The starting design is a 122-residue nanobody that sits across the strands and helices of its target, a DUF6894 domain-containing protein from the Rhizobium/Agrobacterium group.

The target sequence: MPRYYFHVRDAEGLSVDFEGADFASDERACDEAKQAAKEMLAERILRDELLDGTMFEVFKSAGVLVAKIPLMSVMRFKLSISQRFDGRE

The starting nanobody: EVQLLESGGGLVQPGGSLRLSCAASGFSFRFYASSWVRQAPGKGPEWVSGISGIFGSTYYADSVKGRFTISRDNSKNTLYLQMNSLRAEDTAVYYCAKVVIDDETGLLKEYRGQGTLVTVSS

Predicted complex (target, then binder):
């Protein structure tokens, strides 16, 4: 199985994953990285920490970029009319 | 934003043990590579031990391998260094560090705390 590396990029630079892990495909590696991003996002929310442009960068062996996954990209949300601020309903 | 606070240093006899702690804010040890670095009086900094981010593998300098153990408690966002079989040459100020590669220079960049002094003396 190919080896994938989950680096973390933030405003200070790139925190390198020297270890990596084996996954059967790019899709499986990206699914795992999206799960890690959800976990980091949840921790920051629970700790009342600033959300910034932090992202996971998924690489294959030989430095091949597979995906960039910003923390905010793993959120699911829906905006609706009930979010109107002035009560014009 | 990033803040690191080391503690647990002190005076111990050769052969003794000590556990250092590092509390962090502004980032999570669970996802970020981190390390312990020490600086003996009159010497440059020396990398001691590291732990990778999400996968959590541990690494040690040859001089401490088998005697020191790096670990972390992700629920407390705290990094530890258990130091056993301490020797006089382990005397140093110990720092924990968040280590990144600076995008502009391509070089390592460390964010470290104020350190905690470990003195190993008879």
């Amino acid at each position: 199985m190919p080896r994938y590396y989950f680096h973390v990029r933030d405003a200070e630079g790139l925190s390198v994953d020297f270890e990596g892990a084996d996954f059967a495909s790019d899709e499986r590696a990206c699914d795992e990285a999206k799960q890690a991003a959800k976990e980091m996002l949840a921790e920051r929310i629970l700790r009342d920490e600033l959300l910034d442009g932090t992202m996971f960068e998924v690489f294959k062996s030989a430095g091949v970029l597979v995906a960039k996954i910003p923390l905010m990209s793993v959120m699911r949300f829906k905006l609706s009319i009930s979010q109107r601020f002035d009560g014009r309903e | 934003e990033v803040q690191l606070l080391e503690s647990g240093g002190g005076l111990v006899q050769p052969g003794g043990s000590l556990r250092l702690s590092c509390a962090a804010s502004g980032f999570s040890f669970r996802f970020y590579a981190s390390s312990w670095v020490r600086q003996a009086p009159g010497k440059g900094p020396e990398w001691v031990s590291g732990i990778s981010g999400i996968f959590g593998s541990t690494y040690y300098a040859d001089s401490v391998k088998g005697r020191f153990t790096i670990s972390r408690d992700n629920s407390k966002n705290t990094l530890y260094l258990q130091m056993n079989s301490l020797r006089a040459e382990d005397t140093a100020v110990y720092y924990c560090a968040k280590v990144v590669i600076d995008d502009e220079t391509g070089l390592l960049k460390e964010y470290r705390g104020q350190g905690t002094l470990v003195t190993v003396s008879s």

All structures and outcomes here are computed rather than measured, and real binding may differ.

In the binder's CDR1 loop, Phe31 lies against target Ala36, Glu39, Met40 and Phe56. In CDR2, Ile54 and Phe55 meet target Phe6, while CDR3 runs along target residues 12 to 16. This design is the first template, the running best from which each mutant is made.

What happens when arginine 30 goes to asparagine and phenylalanine 55 to leucine? Arg30 forms a salt bridge with target Glu39, and Phe55 touches target Phe6, Asp17, Gly20 and Ala21. The predicted loss is large, and the mutant cannot be placed reliably. Giving up a charge pair and a ring together may loosen two loops at once.

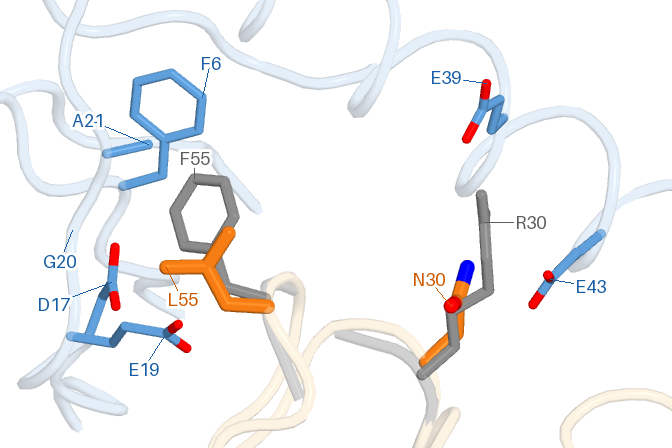
Arginine 30 to asparagine and phenylalanine 55 to leucine near target Glu39 and Phe6, with old side chains gray, new ones orange and target residues blue. These views use one predicted model apiece and draw its polar contacts as dashes; only those that persist from model to model count as bonds in the text.

How about alanine 33 to serine, valine 99 to glutamine and aspartate 102 to lysine? Ala33's backbone hydrogen-bonds to target Ser15, which Val99 grazes, and Asp102 has no steady partner. A predicted gain makes this the template. Ser33 hydrogen-bonds to target Asp17, Gln99 pairs backbones with target Val16, and Lys102 engages both the backbone and charge of target Glu12. A positive charge plausibly suits this acidic loop, though no single mutation can claim the credit.

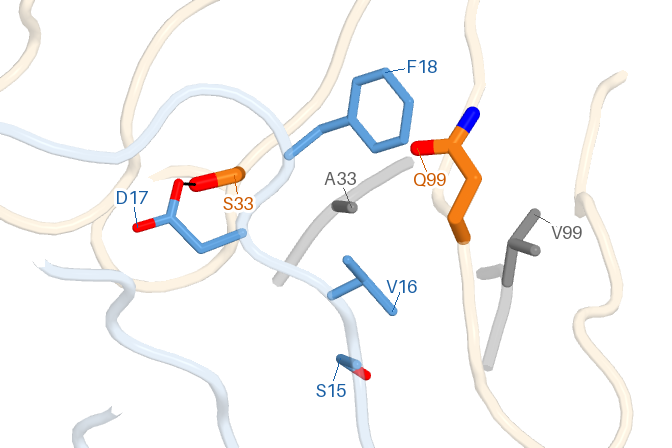
Alanine 33 to serine and valine 99 to glutamine, with target Ser15 through Phe18.

Can tyrosine 111 change to lysine? Tyr111 rests against target Glu12 and hydrogen-bonds to it. The result is a predicted loss. Despite its opposite charge, Lys111 hardly reaches Glu12, and binder residues 98 to 100 lose contacts with target Ser15 and Val16. The ring probably helps hold CDR3 in place.

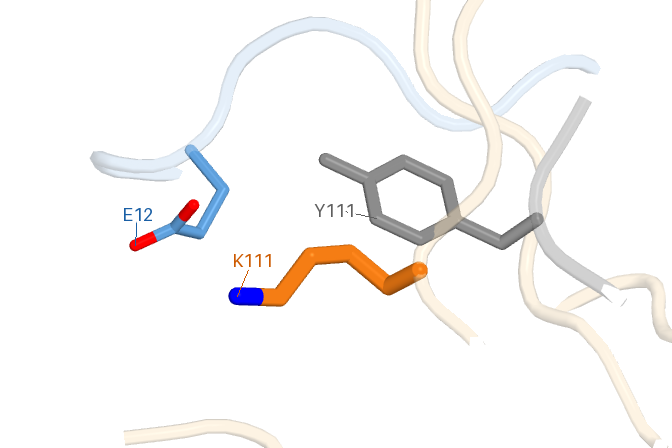
Tyrosine 111 to lysine beside target Glu12.

What of phenylalanine 31 to lysine with phenylalanine 55 to methionine? Phe31 leans on target Glu39 and Met40, and Phe55 now meets target Phe6, Ala21, Phe23 and Glu32. The pair brings a large predicted loss. No dependable pose emerges, so it is only a guess that a charge at 31 sits poorly against the target's methionine.

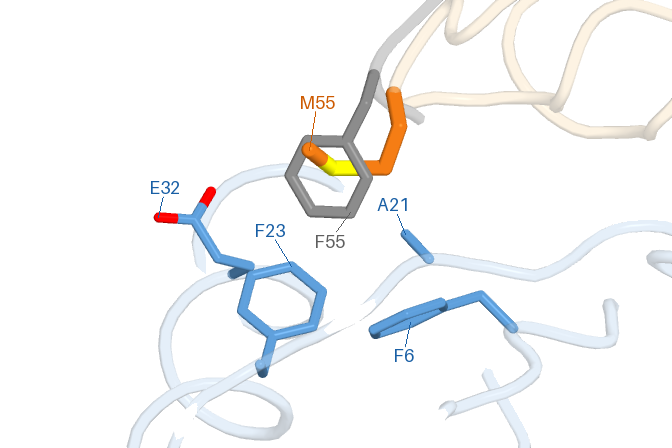
Phenylalanine 55 to methionine among target Phe6, Ala21, Phe23 and Glu32.

Does it matter if serine 34 and serine 57 both go to threonine? Neither serine touches the target consistently. This mutant earns a predicted gain and becomes the template. The threonines make no steady contact either, so the interface does not explain it. Their branched side chains might stiffen the loops.

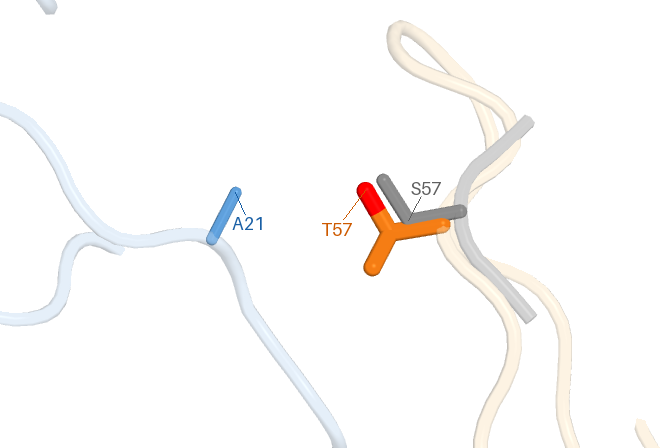
Serine 57 to threonine, shown with target Ala21.

What follows from threonine 34 to serine and glutamine 99 to valine? Thr34 has no regular target partner, while Gln99 pairs backbones with target Val16 and touches target Phe18. A predicted loss follows. Val99 keeps both interactions and Ser34 gains none, leaving little explanation beyond binder Val100 losing touch with target Glu12.

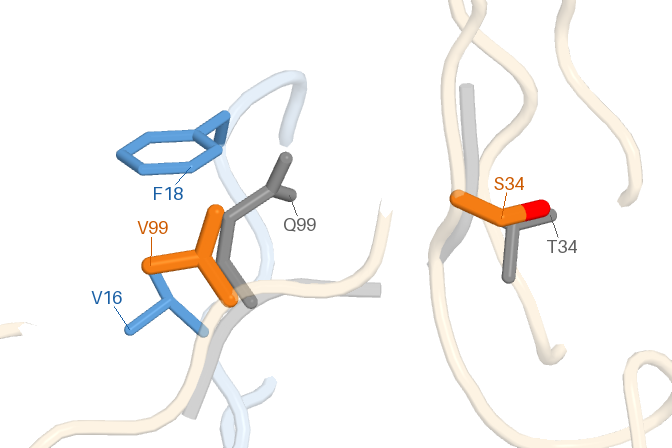
Threonine 34 to serine and glutamine 99 to valine, with target Val16 and Phe18.

And if glutamine 99 to valine comes with aspartate 103 to serine? Gln99 has the same partners as before, and Asp103 forms a salt bridge with target Arg9. The prediction is about level, so the template stays. Val99 preserves the glutamine's contacts, and Ser103 bonds to the backbone of target Glu12. This hints that position 34 mattered in the previous mutant, without isolating it.

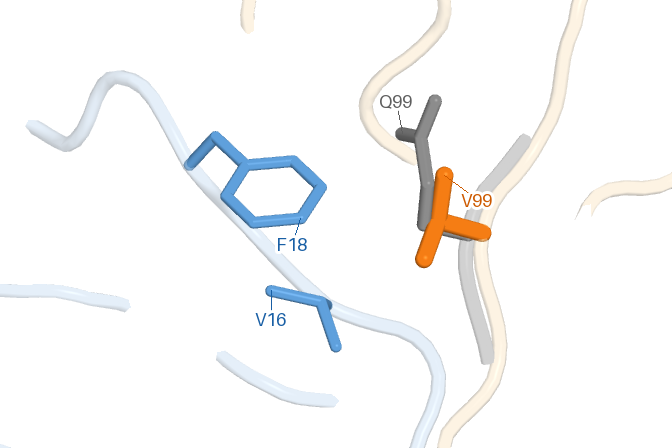
Glutamine 99 to valine beside target Val16 and Phe18.

How do phenylalanine 31 to tyrosine and tyrosine 59 to aspartate fare? Phe31 contacts target Glu39 and Met40, while Tyr59 lies on target Glu19 and bonds to the backbone of target Gly20. With no clear predicted change, neither is kept. Tyr31 retains its packing and adds a hydrogen bond to target Glu43, but Asp59 only brushes the like-charged Glu19. The effects may cancel.

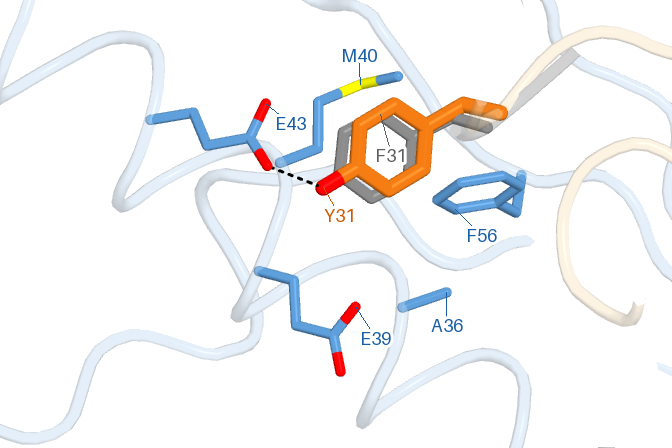
Phenylalanine 31 to tyrosine, with target Glu39, Met40 and Glu43.

What does aspartate 103 to valine do alone? Asp103's partner is still target Arg9. The predicted outcome is essentially unchanged, as is the template. Val103 pairs backbones with target Glu12 and nestles against it and Gly13, while binder Tyr32 and Lys102 each lose a hydrogen bond. The salt bridge appears replaceable.

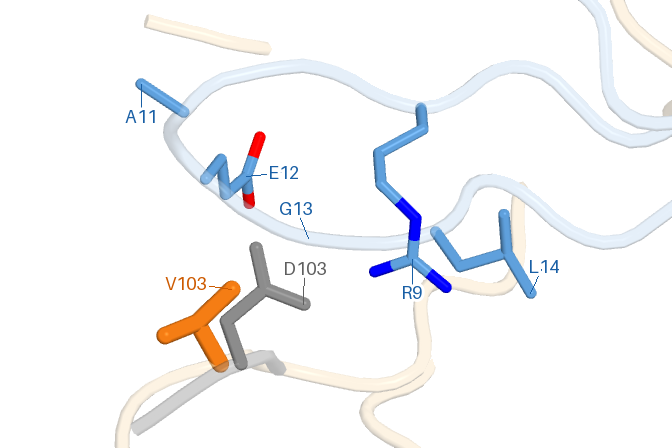
Aspartate 103 to valine near target Arg9, Glu12 and Gly13.

What comes of tyrosine 32 to tryptophan plus isoleucine 101 to leucine? Tyr32 sits against target Val8 and Ser15 and hydrogen-bonds to target Asp10. Ile101 pairs backbones with target Leu14 and touches target Val16. The mutant suffers a large predicted loss and has no trustworthy placement. Tryptophan may be too bulky, or leucine less suited to strand pairing.

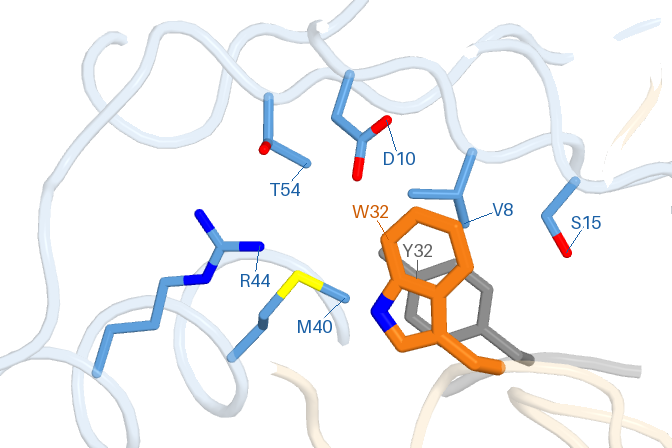
Tyrosine 32 to tryptophan, with target Val8, Asp10, Ser15 and Met40.

Where do phenylalanine 31 to asparagine and phenylalanine 55 to isoleucine lead? The first ring covers target Glu39 and Met40, the second target Phe6, Ala21, Phe23 and Glu32. They lead to a predicted loss. Asn31 touches target Met40 and Phe56, while Ile55 keeps only Ala21 and Glu32. Poorer coverage of either patch could be responsible.

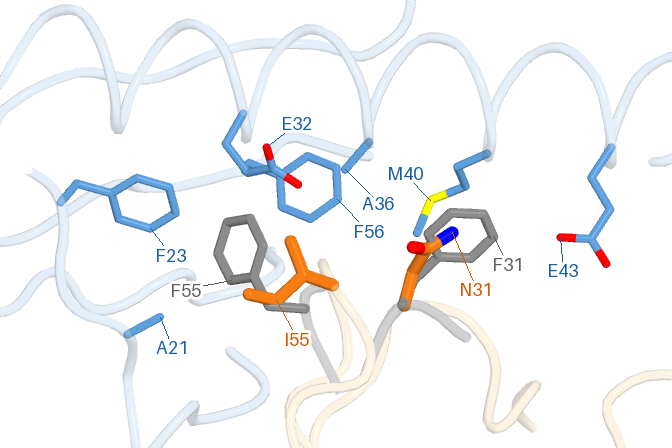
Phenylalanine 31 to asparagine and phenylalanine 55 to isoleucine, with target Ala21, Glu32, Met40 and Phe56.

What about serine 28 to glycine and lysine 98 to arginine? Ser28 skims target Glu43, and Lys98 hydrogen-bonds to target Ser15. A loss is predicted. Arg98 keeps that bond and forms a salt bridge with target Glu12, but binder Lys102 loses its own bridge there. One charge pair seems merely to replace another, and Gly28, with no lasting contact, may loosen CDR1.

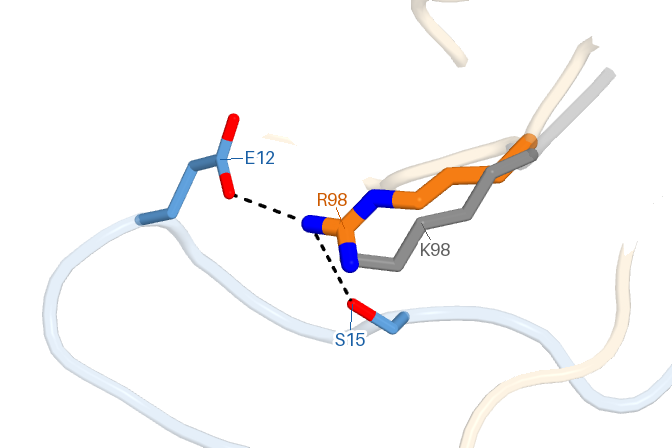
Lysine 98 to arginine beside target Glu12 and Ser15.

What if phenylalanine 55 goes to threonine? The ring still touches target Phe6, Ala21, Phe23 and Glu32. This single mutation gives a predicted gain and joins the template. Thr55 keeps the first three partners, and binder Phe31, Ile54 and Tyr59 pick up target Ala36, Glu32 and Gly20, respectively. A compact side chain probably lets its neighbors settle closer. Leucine, methionine and isoleucine are larger than threonine, but each came with another mutation, so their own effects are unknown.

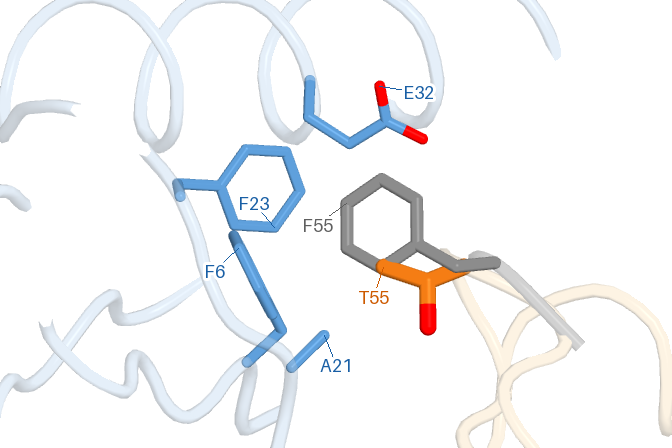
Phenylalanine 55 to threonine among target Phe6, Ala21, Phe23 and Glu32.

How does the binder take serine 33 to lysine, isoleucine 101 to leucine and lysine 102 to tyrosine? Ser33 bonds to target Asp17, Ile101 holds target Leu14 and Val16, and Lys102 grips target Glu12. Together the mutations cause a large predicted loss. Lys33 finds a salt bridge with target Glu19, but Leu101 and Tyr102 scarcely meet the target. Losing CDR3's backbone pairing is a likely contributor.

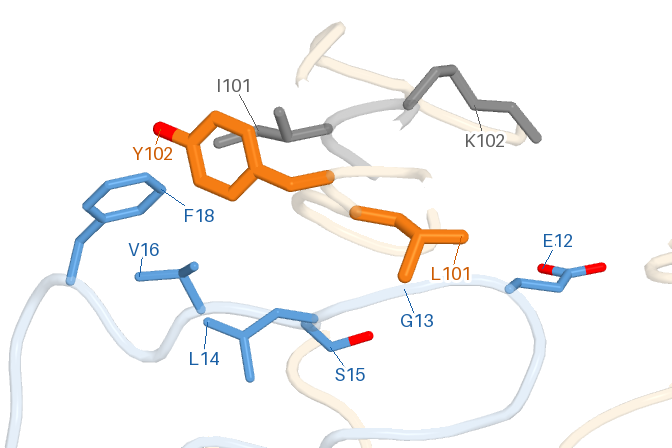
Isoleucine 101 to leucine and lysine 102 to tyrosine, with target Glu12 through Val16.

What is the effect of serine 52 to threonine with leucine 107 to glutamate? Ser52 hydrogen-bonds to target Asp17, and Leu107 makes no stable contact. The answer is a predicted gain, and both enter the template. Thr52 now rests against Asp17, binder Ser33 lets go of it, and Glu107 has no steady partner. These contacts offer no clear reason for the gain.

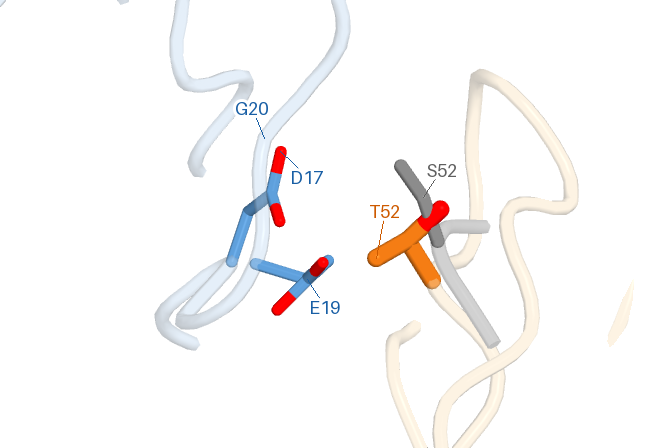
Serine 52 to threonine near target Asp17, Glu19 and Gly20.

What do phenylalanine 31 to asparagine, threonine 55 to phenylalanine and isoleucine 101 to lysine do together? Phe31 covers target Ala36, Glu39 and Met40; Thr55 meets target Phe6, Ala21 and Phe23; and Ile101 lies along target Leu14 and Val16. The predicted loss is large, with no convincing pose. Disturbing all three loops probably leaves too little to anchor the binder.

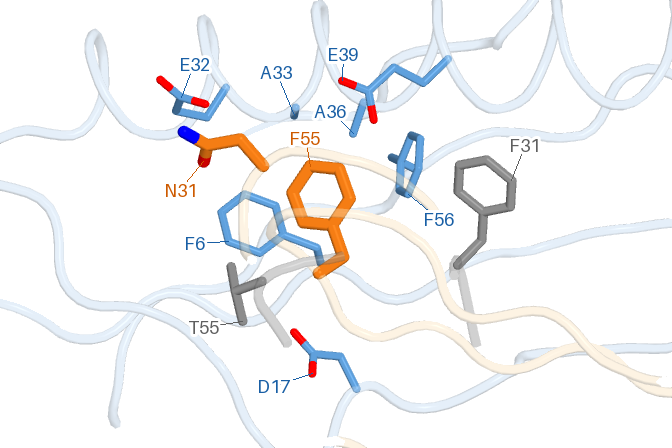
Phenylalanine 31 to asparagine and threonine 55 to phenylalanine, with target Phe6, Ala36 and Glu39.

The best design overall carries Ser33, Thr34, Thr52, Thr55, Thr57, Gln99, Lys102 and Glu107. It shows a large predicted gain over the start, with a confidently modelled interface.

Its sequence: EVQLLESGGGLVQPGGSLRLSCAASGFSFRFYSTSWVRQAPGKGPEWVSGITGITGTTYYADSVKGRFTISRDNSKNTLYLQMNSLRAEDTAVYYCAKQVIKDETGELKEYRGQGTLVTVSS

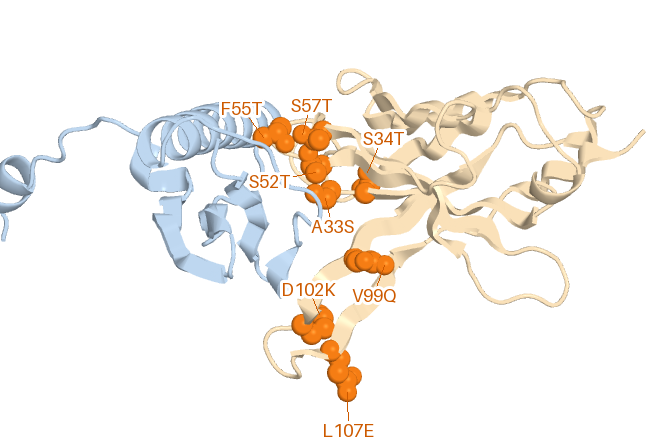
The whole final complex, with the target pale blue, the binder pale orange and side chains that differ from the start as orange spheres.

For this target, the predictions favor a binder anchored through all three loops. In CDR1, that means an aromatic ring at 31 against the target helix around Met40, with Arg30 paired to target Glu39 and Tyr32 bonded to target Asp10. In CDR2, they favor a compact threonine at 55 beside hydrophobic Ile54, over target Phe6. That threonine is the only gain traced to one mutation; those at 34, 52 and 57 arrive in combinations.

In CDR3, the favored arrangement has branched Ile101 pairing with the target strand at Leu14, and Lys102 and Tyr111 meeting target Glu12, while position 103 accepts acidic, polar or nonpolar side chains. The predictions argue against lysine at 111 and, less surely because other mutations came along, against nonaromatic residues at 31, tryptophan at 32, or leucine or lysine at 101. Although the site is acidic, a new salt bridge does not appear to make up for lost packing or backbone pairing.